# Reading a minibinder's interface with a rice BRCT domain

The starting design is a 66-residue minibinder with two helices, set against the BRCT domain of poly [ADP-ribose] polymerase 1 from rice (Oryza sativa subsp. japonica). All structures and binding effects described here are computed, and none has been tested in the lab.

Target sequence: SFLSEGLDKLRVSIVGQSKDVVDGWKQKLKDAGANFNATVTKDSSCLVLCSELESENAEVKKARRLKIPILREGYLGECIRKNRVLPFDLYKV

Starting design: MTIRERIEQLKKKIAALEKQADILEMMSKMTISKKVKKAIDKGMEELDDQAAPLHEELDELEDKLQ

Folding the sequences together gives this model.
Amino acid sequence: SFLSEGLDKLRVSIVGQSKDVVDGWKQKLKDAGANFNATVTKDSSCLVLCSELESENAEVKKARRLKIPILREGYLGECIRKNRVLPFDLYKV
Amino acid sequence: MTIRERIEQLKKKIAALEKQADILEMMSKMTISKKVKKAIDKGMEELDDQAAPLHEELDELEDKLQ
């Protein structure tokens, strides 16, 4: 079995993509046991910034103030595929 | 109030809170006083706390329209 299995501690918000794409990720996260949050909070694991860099996006500004890692979209797919919370380093924006 | 009307109301409230936070962030960058900067940062935290439940409600309502 996996030593660090499961995604139940992963708390993610997503910006920079259409509602349809975000809704797809919300369902995948739910199916994998992870947590989607509509906005970044101090308890967030990360903010995923999809396909587009928006330094003036309110959620991006909030994540910076709260010291929440901002990550590229590929992060979520790999976490789900491996069923574990991956280190952020390779995905940091 | 309809779901669509509540969604629009929430978007307006969130936009207003975001505008206020932008103003506070600009003020924080302009001040050299550590005391004033801490007060501004606390104000931004309060705006974030006000916005969080609005974001959650907005997301829930938008899911209901699907």
């Amino acid at each position: 079995s996996f030593l660090s299995e499961g995604l139940d501690k992963l708390r993610v918000s997503i910006v920079g993509q259409s509602k349809d794409v975000v809704d797809g990720w919300k369902q995948k996260l739910k199916d994998a046991g992870a947590n989607f949050n509509a906005t970044v909070t101090k308890d967030s694991s990360c903010l995923v910034l999809c396909s587009e860099l928006e330094s003036e996006n309110a959620e991006v500004k909030k994540a910076r103030r709260l010291k929440i890692p901002i990550l590229r979209e590929g992060y979520l797919g790999e976490c789900i595929r491996k069923n574990r919370v991956l280190p952020f380093d390779l995905y940091k924006v | 109030m309809t779901i669509r009307e509540r969604i629009e109301q929430l978007k307006k409230k969130i936009a207003a809170l975001e505008k206020q936070a932008d103003i506070l962030e600009m003020m924080s960058k302009m001040t050299i006083s550590k005391k004033v900067k801490k007060a501004i940062d606390k104000g931004m935290e309060e705006l974030d706390d006000q916005a969080a439940p609005l974001h959650e409600e907005l997301d829930e309502l938008e899911d209901k329209l699907q």

The binder presents acidic side chains to a target surface rich in positive charge. On its first helix, Asp22 forms a salt bridge with target Lys61, and Glu18 rests against target Ala58. On its second, Asp48 pairs with target Arg65 and lies against target Lys62, while Met44 also meets that arginine.

Further along, binder His55 and Glu56 contact the target loop carrying Ala38 and Thr39. Binder Asp59 and Asp63 both pair with target Lys26, and Asp63 also reaches target Lys19. This design is the first running best.

## 1. What does Asp22Ser + Met44Gln + Asp59Leu do?

Prediction: The variant is less likely to bind, by the model.

Binder Ser22 only grazes target Lys61, and Leu59 trades the salt bridge to target Lys26 for nonpolar contact with target Phe36, while staying against Ala38. Binder Gln44 still meets target Arg65. Losing two charge pairs is a plausible cause, though the three changes cannot be judged separately.

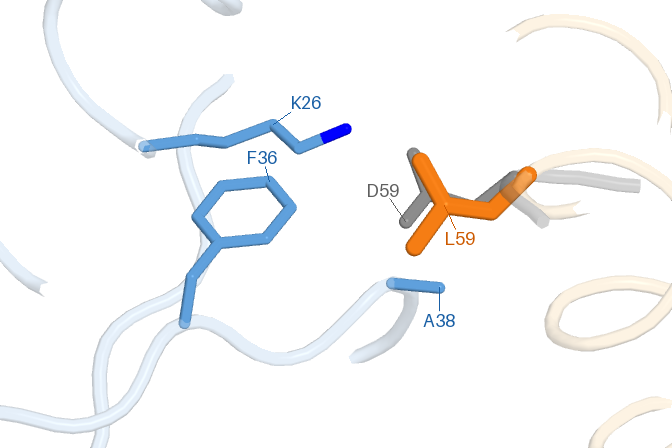
Asp59Leu beside target Lys26, Phe36 and Ala38, with the old side chain gray, the new one orange and target residues blue. In every panel, a dashed line is a polar contact in that particular model; the discussion ignores those that don't recur across predictions.

## 2. How does Asp22Glu + Asp59Ser fare?

Prediction: Binding is expected to stay about the same, so the running best stands.

Binder Glu22 keeps the salt bridge to target Lys61 despite its extra length. Binder Ser59 replaces the charge pair with target Lys26 with a hydrogen bond. Both lysines still have partners, which may be why little changes.

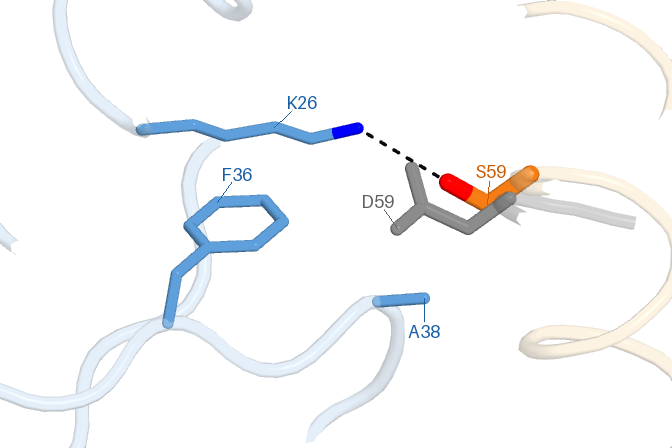
Asp59Ser with target Lys26, Phe36 and Ala38.

## 3. What comes of Lys13Glu + Asp59His + Lys64Met?

Prediction: These changes are predicted to diminish binding and are dropped.

Binder positions 13 and 64 have no lasting target contact before or after. Binder His59 hydrogen-bonds to target Lys26 and lies against Lys26, Phe36 and Ala38, but the salt bridge is gone. That loss may matter, yet the serine variant tolerated it, so the contacts give an incomplete explanation.

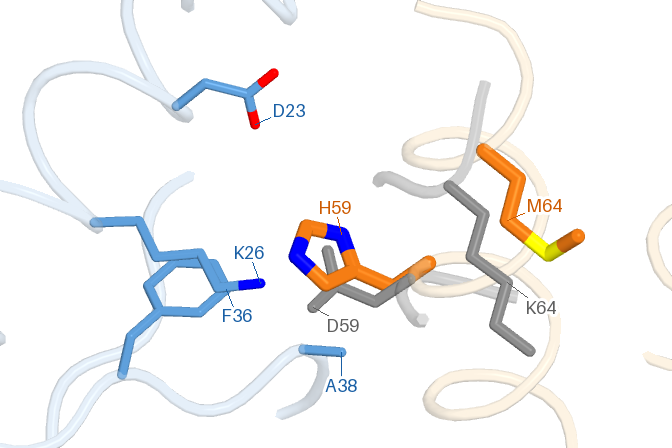
Asp59His + Lys64Met with target Asp23, Lys26, Phe36 and Ala38.

## 4. What is the effect of Glu62Ala?

Prediction: Modeled binding is essentially unchanged, and the running best stays.

Binder Glu62 leans on target Lys19 without forming a salt bridge, and the shorter alanine hardly reaches it. That contact appears to contribute little.

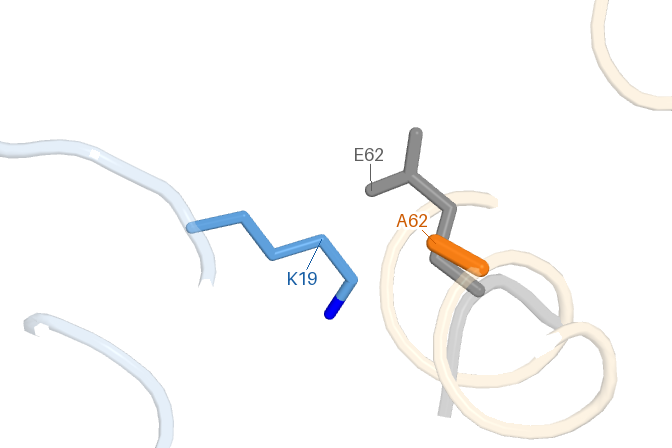
Glu62Ala with target Lys19.

## 5. What happens with Asp48Trp?

Prediction: By the model, this variant is far less likely to bind.

Binder Asp48 places a small, negative side chain by target Lys62 and Arg65. Tryptophan removes the charge and adds a large ring system, either of which could disrupt the fit. The variant has no reliable placement on the target, so its new contacts are unknown.

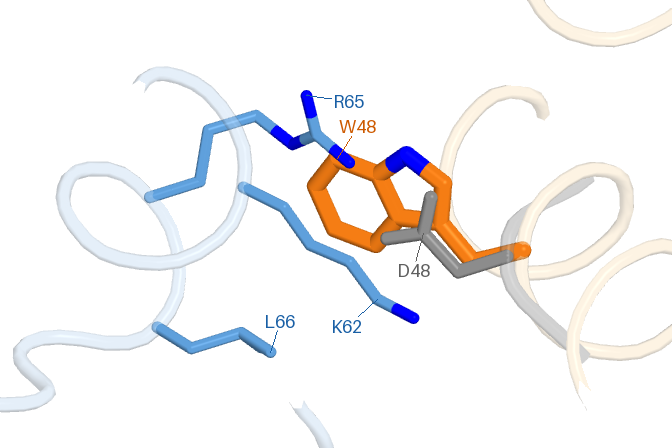
Asp48Trp overlaid on the earlier design's pose, with target Lys62, Arg65 and Leu66.

## 6. How does Asp48Tyr compare?

Prediction: The change is predicted to diminish binding sharply relative to the running best.

Again the model cannot place the binder with confidence. Tyrosine has a hydroxyl for hydrogen bonding, but it apparently cannot substitute for the aspartate's salt bridge to target Arg65.

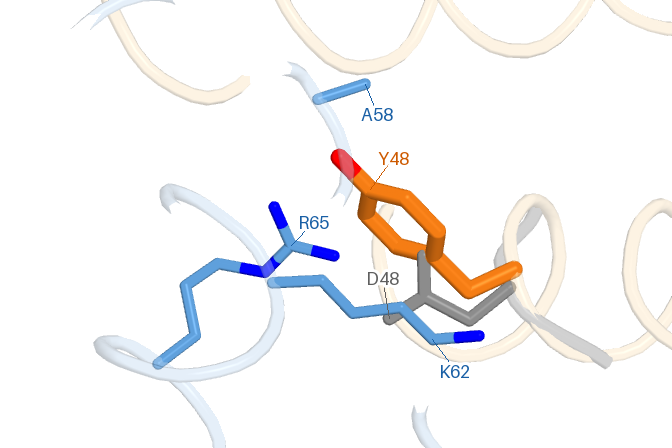
Asp48Tyr overlaid on the earlier design's pose, with target Ala58, Lys62 and Arg65.

## 7. What does Glu18Arg + Asp22Ser + Gln66Ile do?

Prediction: Binding becomes much less likely, by the model.

The changes remove the acid that pairs with target Lys61 and the amide that hydrogen-bonds to target Asp23. They also reverse the binder's charge next to target Ala58. A less negative binder may suit this basic surface poorly, but no dependable pose emerges, and no single change can be blamed.

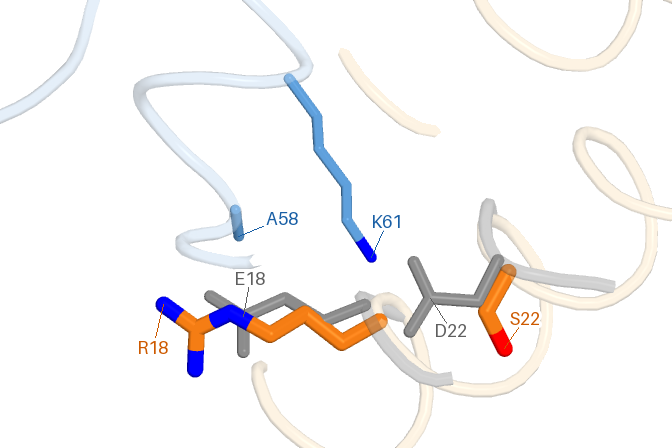
Glu18Arg + Asp22Ser overlaid on the earlier design's pose, with target Ala58 and Lys61.

## 8. What follows from His55Asn + Glu56Ile?

Prediction: The variant is about as likely to bind, by the model, and the starting design remains the running best.

Binder Asn55 rests on target Thr39, as histidine does. Binder Ile56 loses the glutamate's hydrogen bond to the backbone of target Ala38 and only brushes the loop. That bond seems dispensable here.

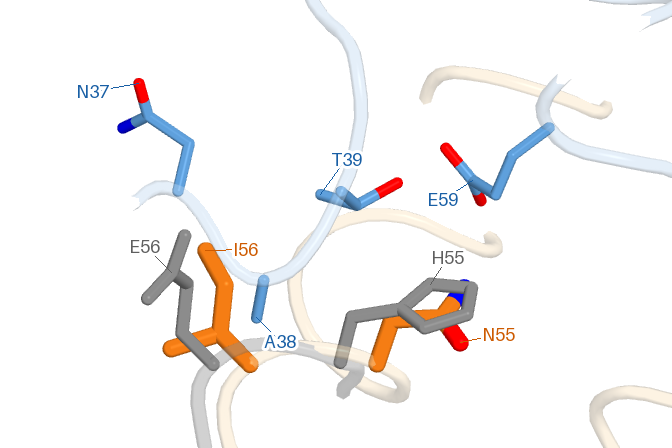
His55Asn + Glu56Ile with target Asn37, Ala38, Thr39 and Glu59.

## 9. How does Ala21Ile fare?

Prediction: The change is predicted to boost binding, and the variant becomes the running best.

On the binder's first helix, Ala21 makes no consistent target contact, and isoleucine only just reaches target Arg65. The larger nonpolar side chain might improve local packing, but so faint a contact does not explain the gain.

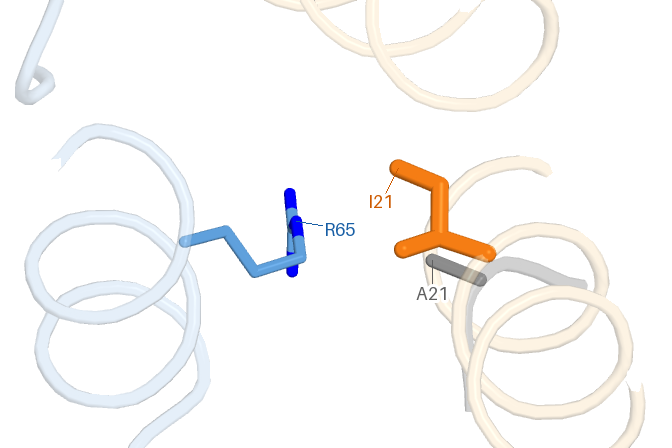
Ala21Ile with target Arg65.

## 10. What happens with His55Lys + Glu56Gln?

Prediction: This variant is more likely to bind, by the model, and both changes carry forward.

Binder Lys55 keeps the contact with target Thr39 and adds a salt bridge to target Glu59, an acid among basic neighbors. Binder Gln56 gives up the backbone hydrogen bond and scarcely meets target Ala38. The new charge pair is the likelier source of the gain, although neither change is tested alone.

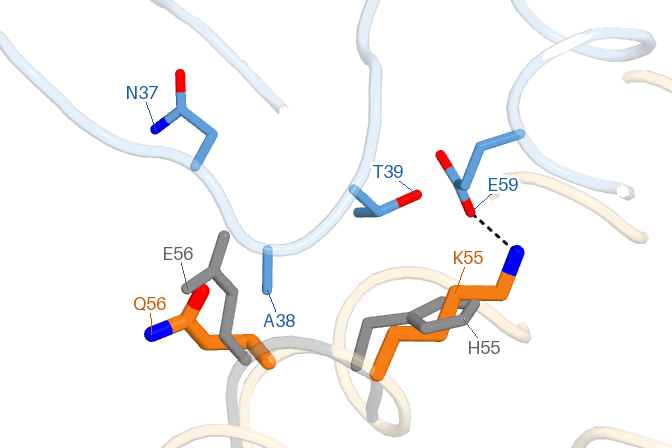
His55Lys + Glu56Gln with target Asn37, Ala38, Thr39 and Glu59.

## 11. What comes of Asp22Asn + Asp48Tyr?

Prediction: The pair is predicted to diminish binding greatly and is set aside.

Binder Asn22 loses the salt bridge to target Lys61. Binder Tyr48 lies against target Lys62 and Arg65 but offers neither a negative charge. Elsewhere, binder Asp41 picks up target Arg65, and binder Glu18 no longer sits near the like-charged target Glu59. These adjustments appear too small to offset the two missing acids.

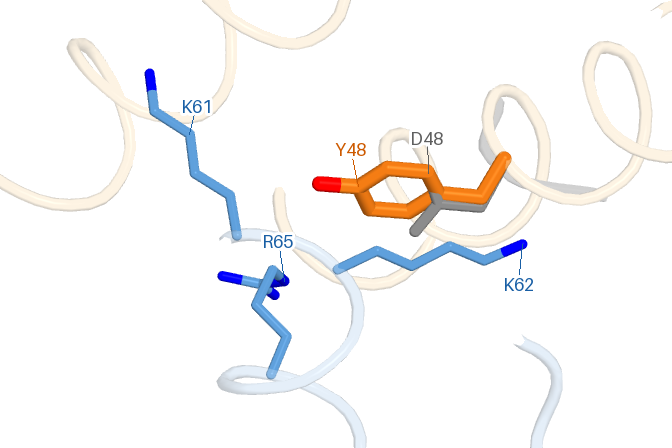
Asp48Tyr with target Lys61, Lys62 and Arg65.

## 12. What is the effect of Gln56Tyr?

Prediction: Computed binding holds about level, so the running best keeps its glutamine.

Binder Tyr56 settles against target Ala38 and Thr39, where glutamine makes only a glancing contact. Covering more of this loop does not seem to help by itself.

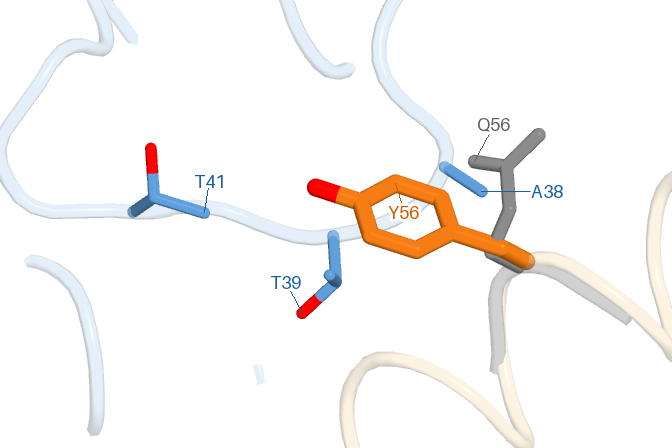
Gln56Tyr with target Ala38, Thr39 and Thr41.

## 13. How does Gln9Glu + Asp59His + Lys64Met compare?

Prediction: By the model, it is less likely to bind than the running best.

Binder positions 9 and 64 make no sustained target contact. Binder His59 again swaps the salt bridge to target Lys26 for a hydrogen bond and extra packing. Both histidine variants also carry Lys64Met, so the loss could come from the missing charge pair or from an indirect effect of that change.

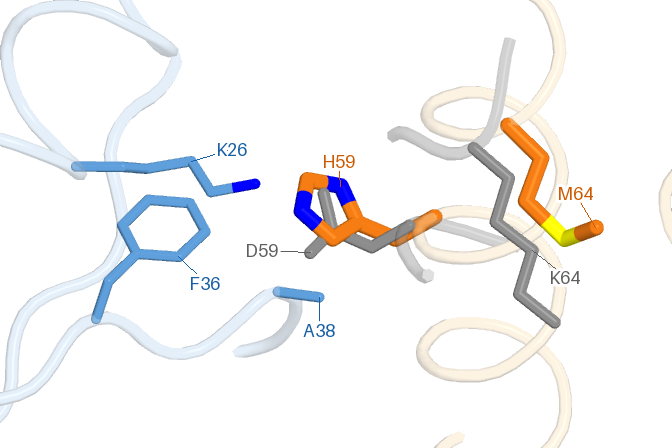
Asp59His + Lys64Met with target Lys26, Phe36 and Ala38.

## 14. What does Asp48Arg do?

Prediction: This change is predicted to diminish binding severely and is not kept.

Arginine puts a positive charge where the binder's acid faces target Lys62 and Arg65. The model finds no trustworthy pose. Repulsion may contribute, but every replacement tried here is also bulkier and lacks the negative charge.

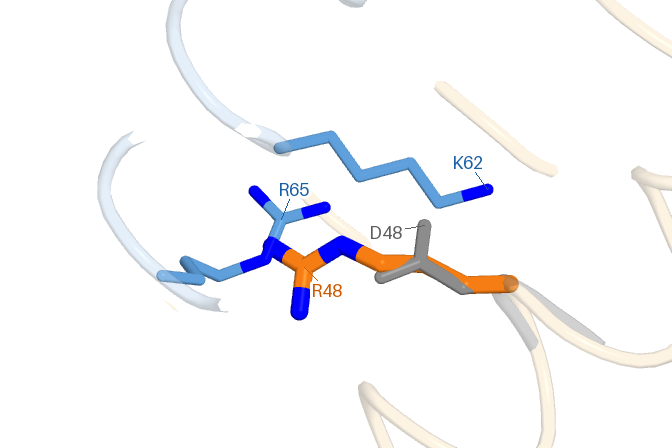
Asp48Arg overlaid on the earlier design's pose, with target Lys62 and Arg65.

## 15. What follows from Ala52Asn + Gln56Glu + Glu62Pro?

Prediction: Together they are predicted to boost binding, and all three enter the running best.

Where alanine hardly reaches the target, binder Asn52 rests on target Thr39 and hydrogen-bonds to target Lys62. Binder Glu56 restores the bond to the backbone of target Ala38, while binder Pro62 loses a faint contact with target Lys19.

The neighbors shift too. Binder Asp59 gains a salt bridge and a backbone hydrogen bond to target Lys19, as binder Asp63 loses both its salt bridges. Binder Met44 leaves target Arg65, and binder Lys55 comes near the like-charged target Lys62. The new polar contacts probably outweigh these costs, but the credit cannot be divided.

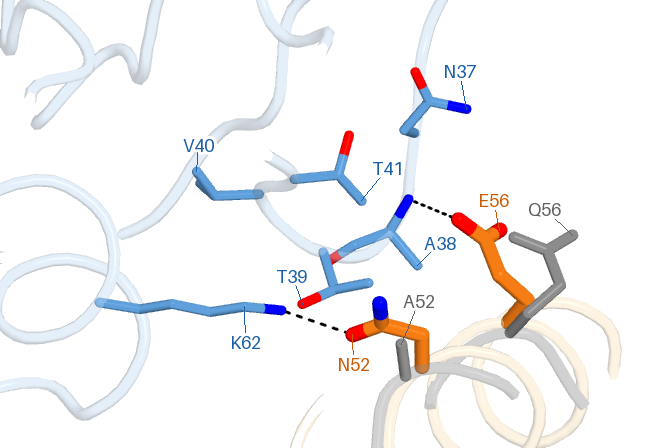
Ala52Asn + Gln56Glu with target Asn37 through Thr41 and Lys62.

## 16. How does Gln9Glu + Lys13Gln + Asp59Phe fare?

Prediction: Little difference in binding is expected, and the running best stays.

Binder positions 9 and 13 still lack stable target contacts. Binder Phe59 loses both salt bridges but keeps the backbone hydrogen bond to target Lys19, and its ring nestles among target Lys19, Val22, Phe36 and Ala38. Binder Glu60 takes over the pairing with target Lys26. That substitute acid and the broader packing may make up for the lost charge.

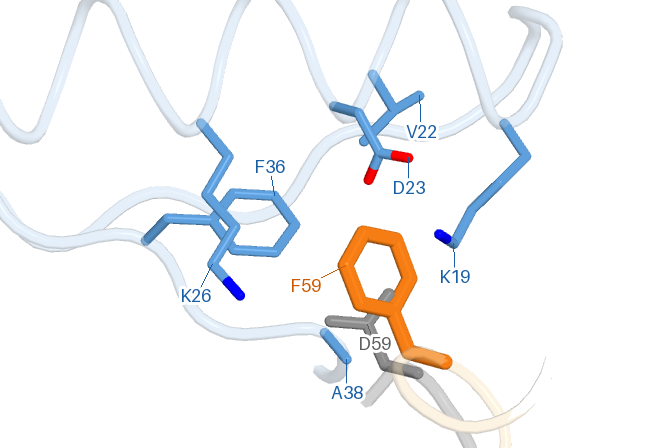
Asp59Phe with target Lys19, Val22, Asp23, Lys26, Phe36 and Ala38.

## What this target wants from a binder

The overall best is variant 15, which differs from the start by Ala21Ile + Ala52Asn + His55Lys + Glu62Pro, with position 56 back to glutamate. By the model, it is far more likely to bind than the starting design, and its interface is confidently predicted.

Final design: MTIRERIEQLKKKIAALEKQIDILEMMSKMTISKKVKKAIDKGMEELDDQANPLKEELDELPDKLQ

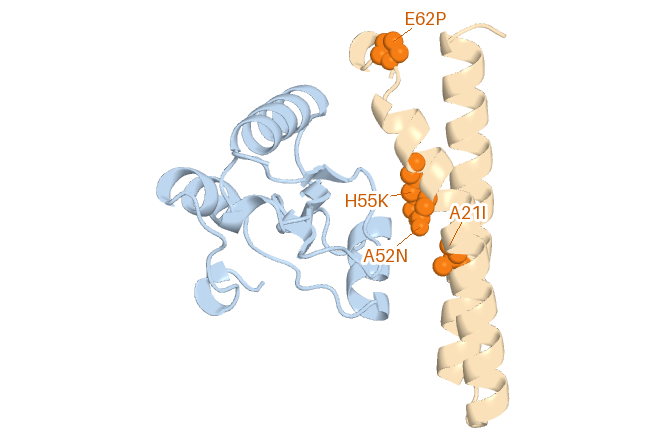
The final complex, with the target pale blue, the binder pale orange and side chains that differ from the start as orange spheres.

The predictions favor acids facing the target's basic residues. The clearest case is binder Asp48, beside target Lys62 and Arg65. Binder position 22 appears to accept either aspartate or glutamate opposite target Lys61, and the final design also pairs Glu45 with target Lys42. Binder Asp59 serves target Lys19 and Lys26, though variants with serine, or with phenylalanine and a neighboring acid stepping in, hold level.

Around those pairs, the favored binder has isoleucine at 21, asparagine at 52 to hydrogen-bond with target Lys62, and lysine at 55 to pair with target Glu59. Only the isoleucine is tested alone. Binder positions 56 and 62 tolerate varied side chains.

Above all, the predictions argue against aromatic or positive residues at binder position 48. More tentatively, because other changes come with them, they also disfavor a neutral residue at 22 and histidine or leucine at 59.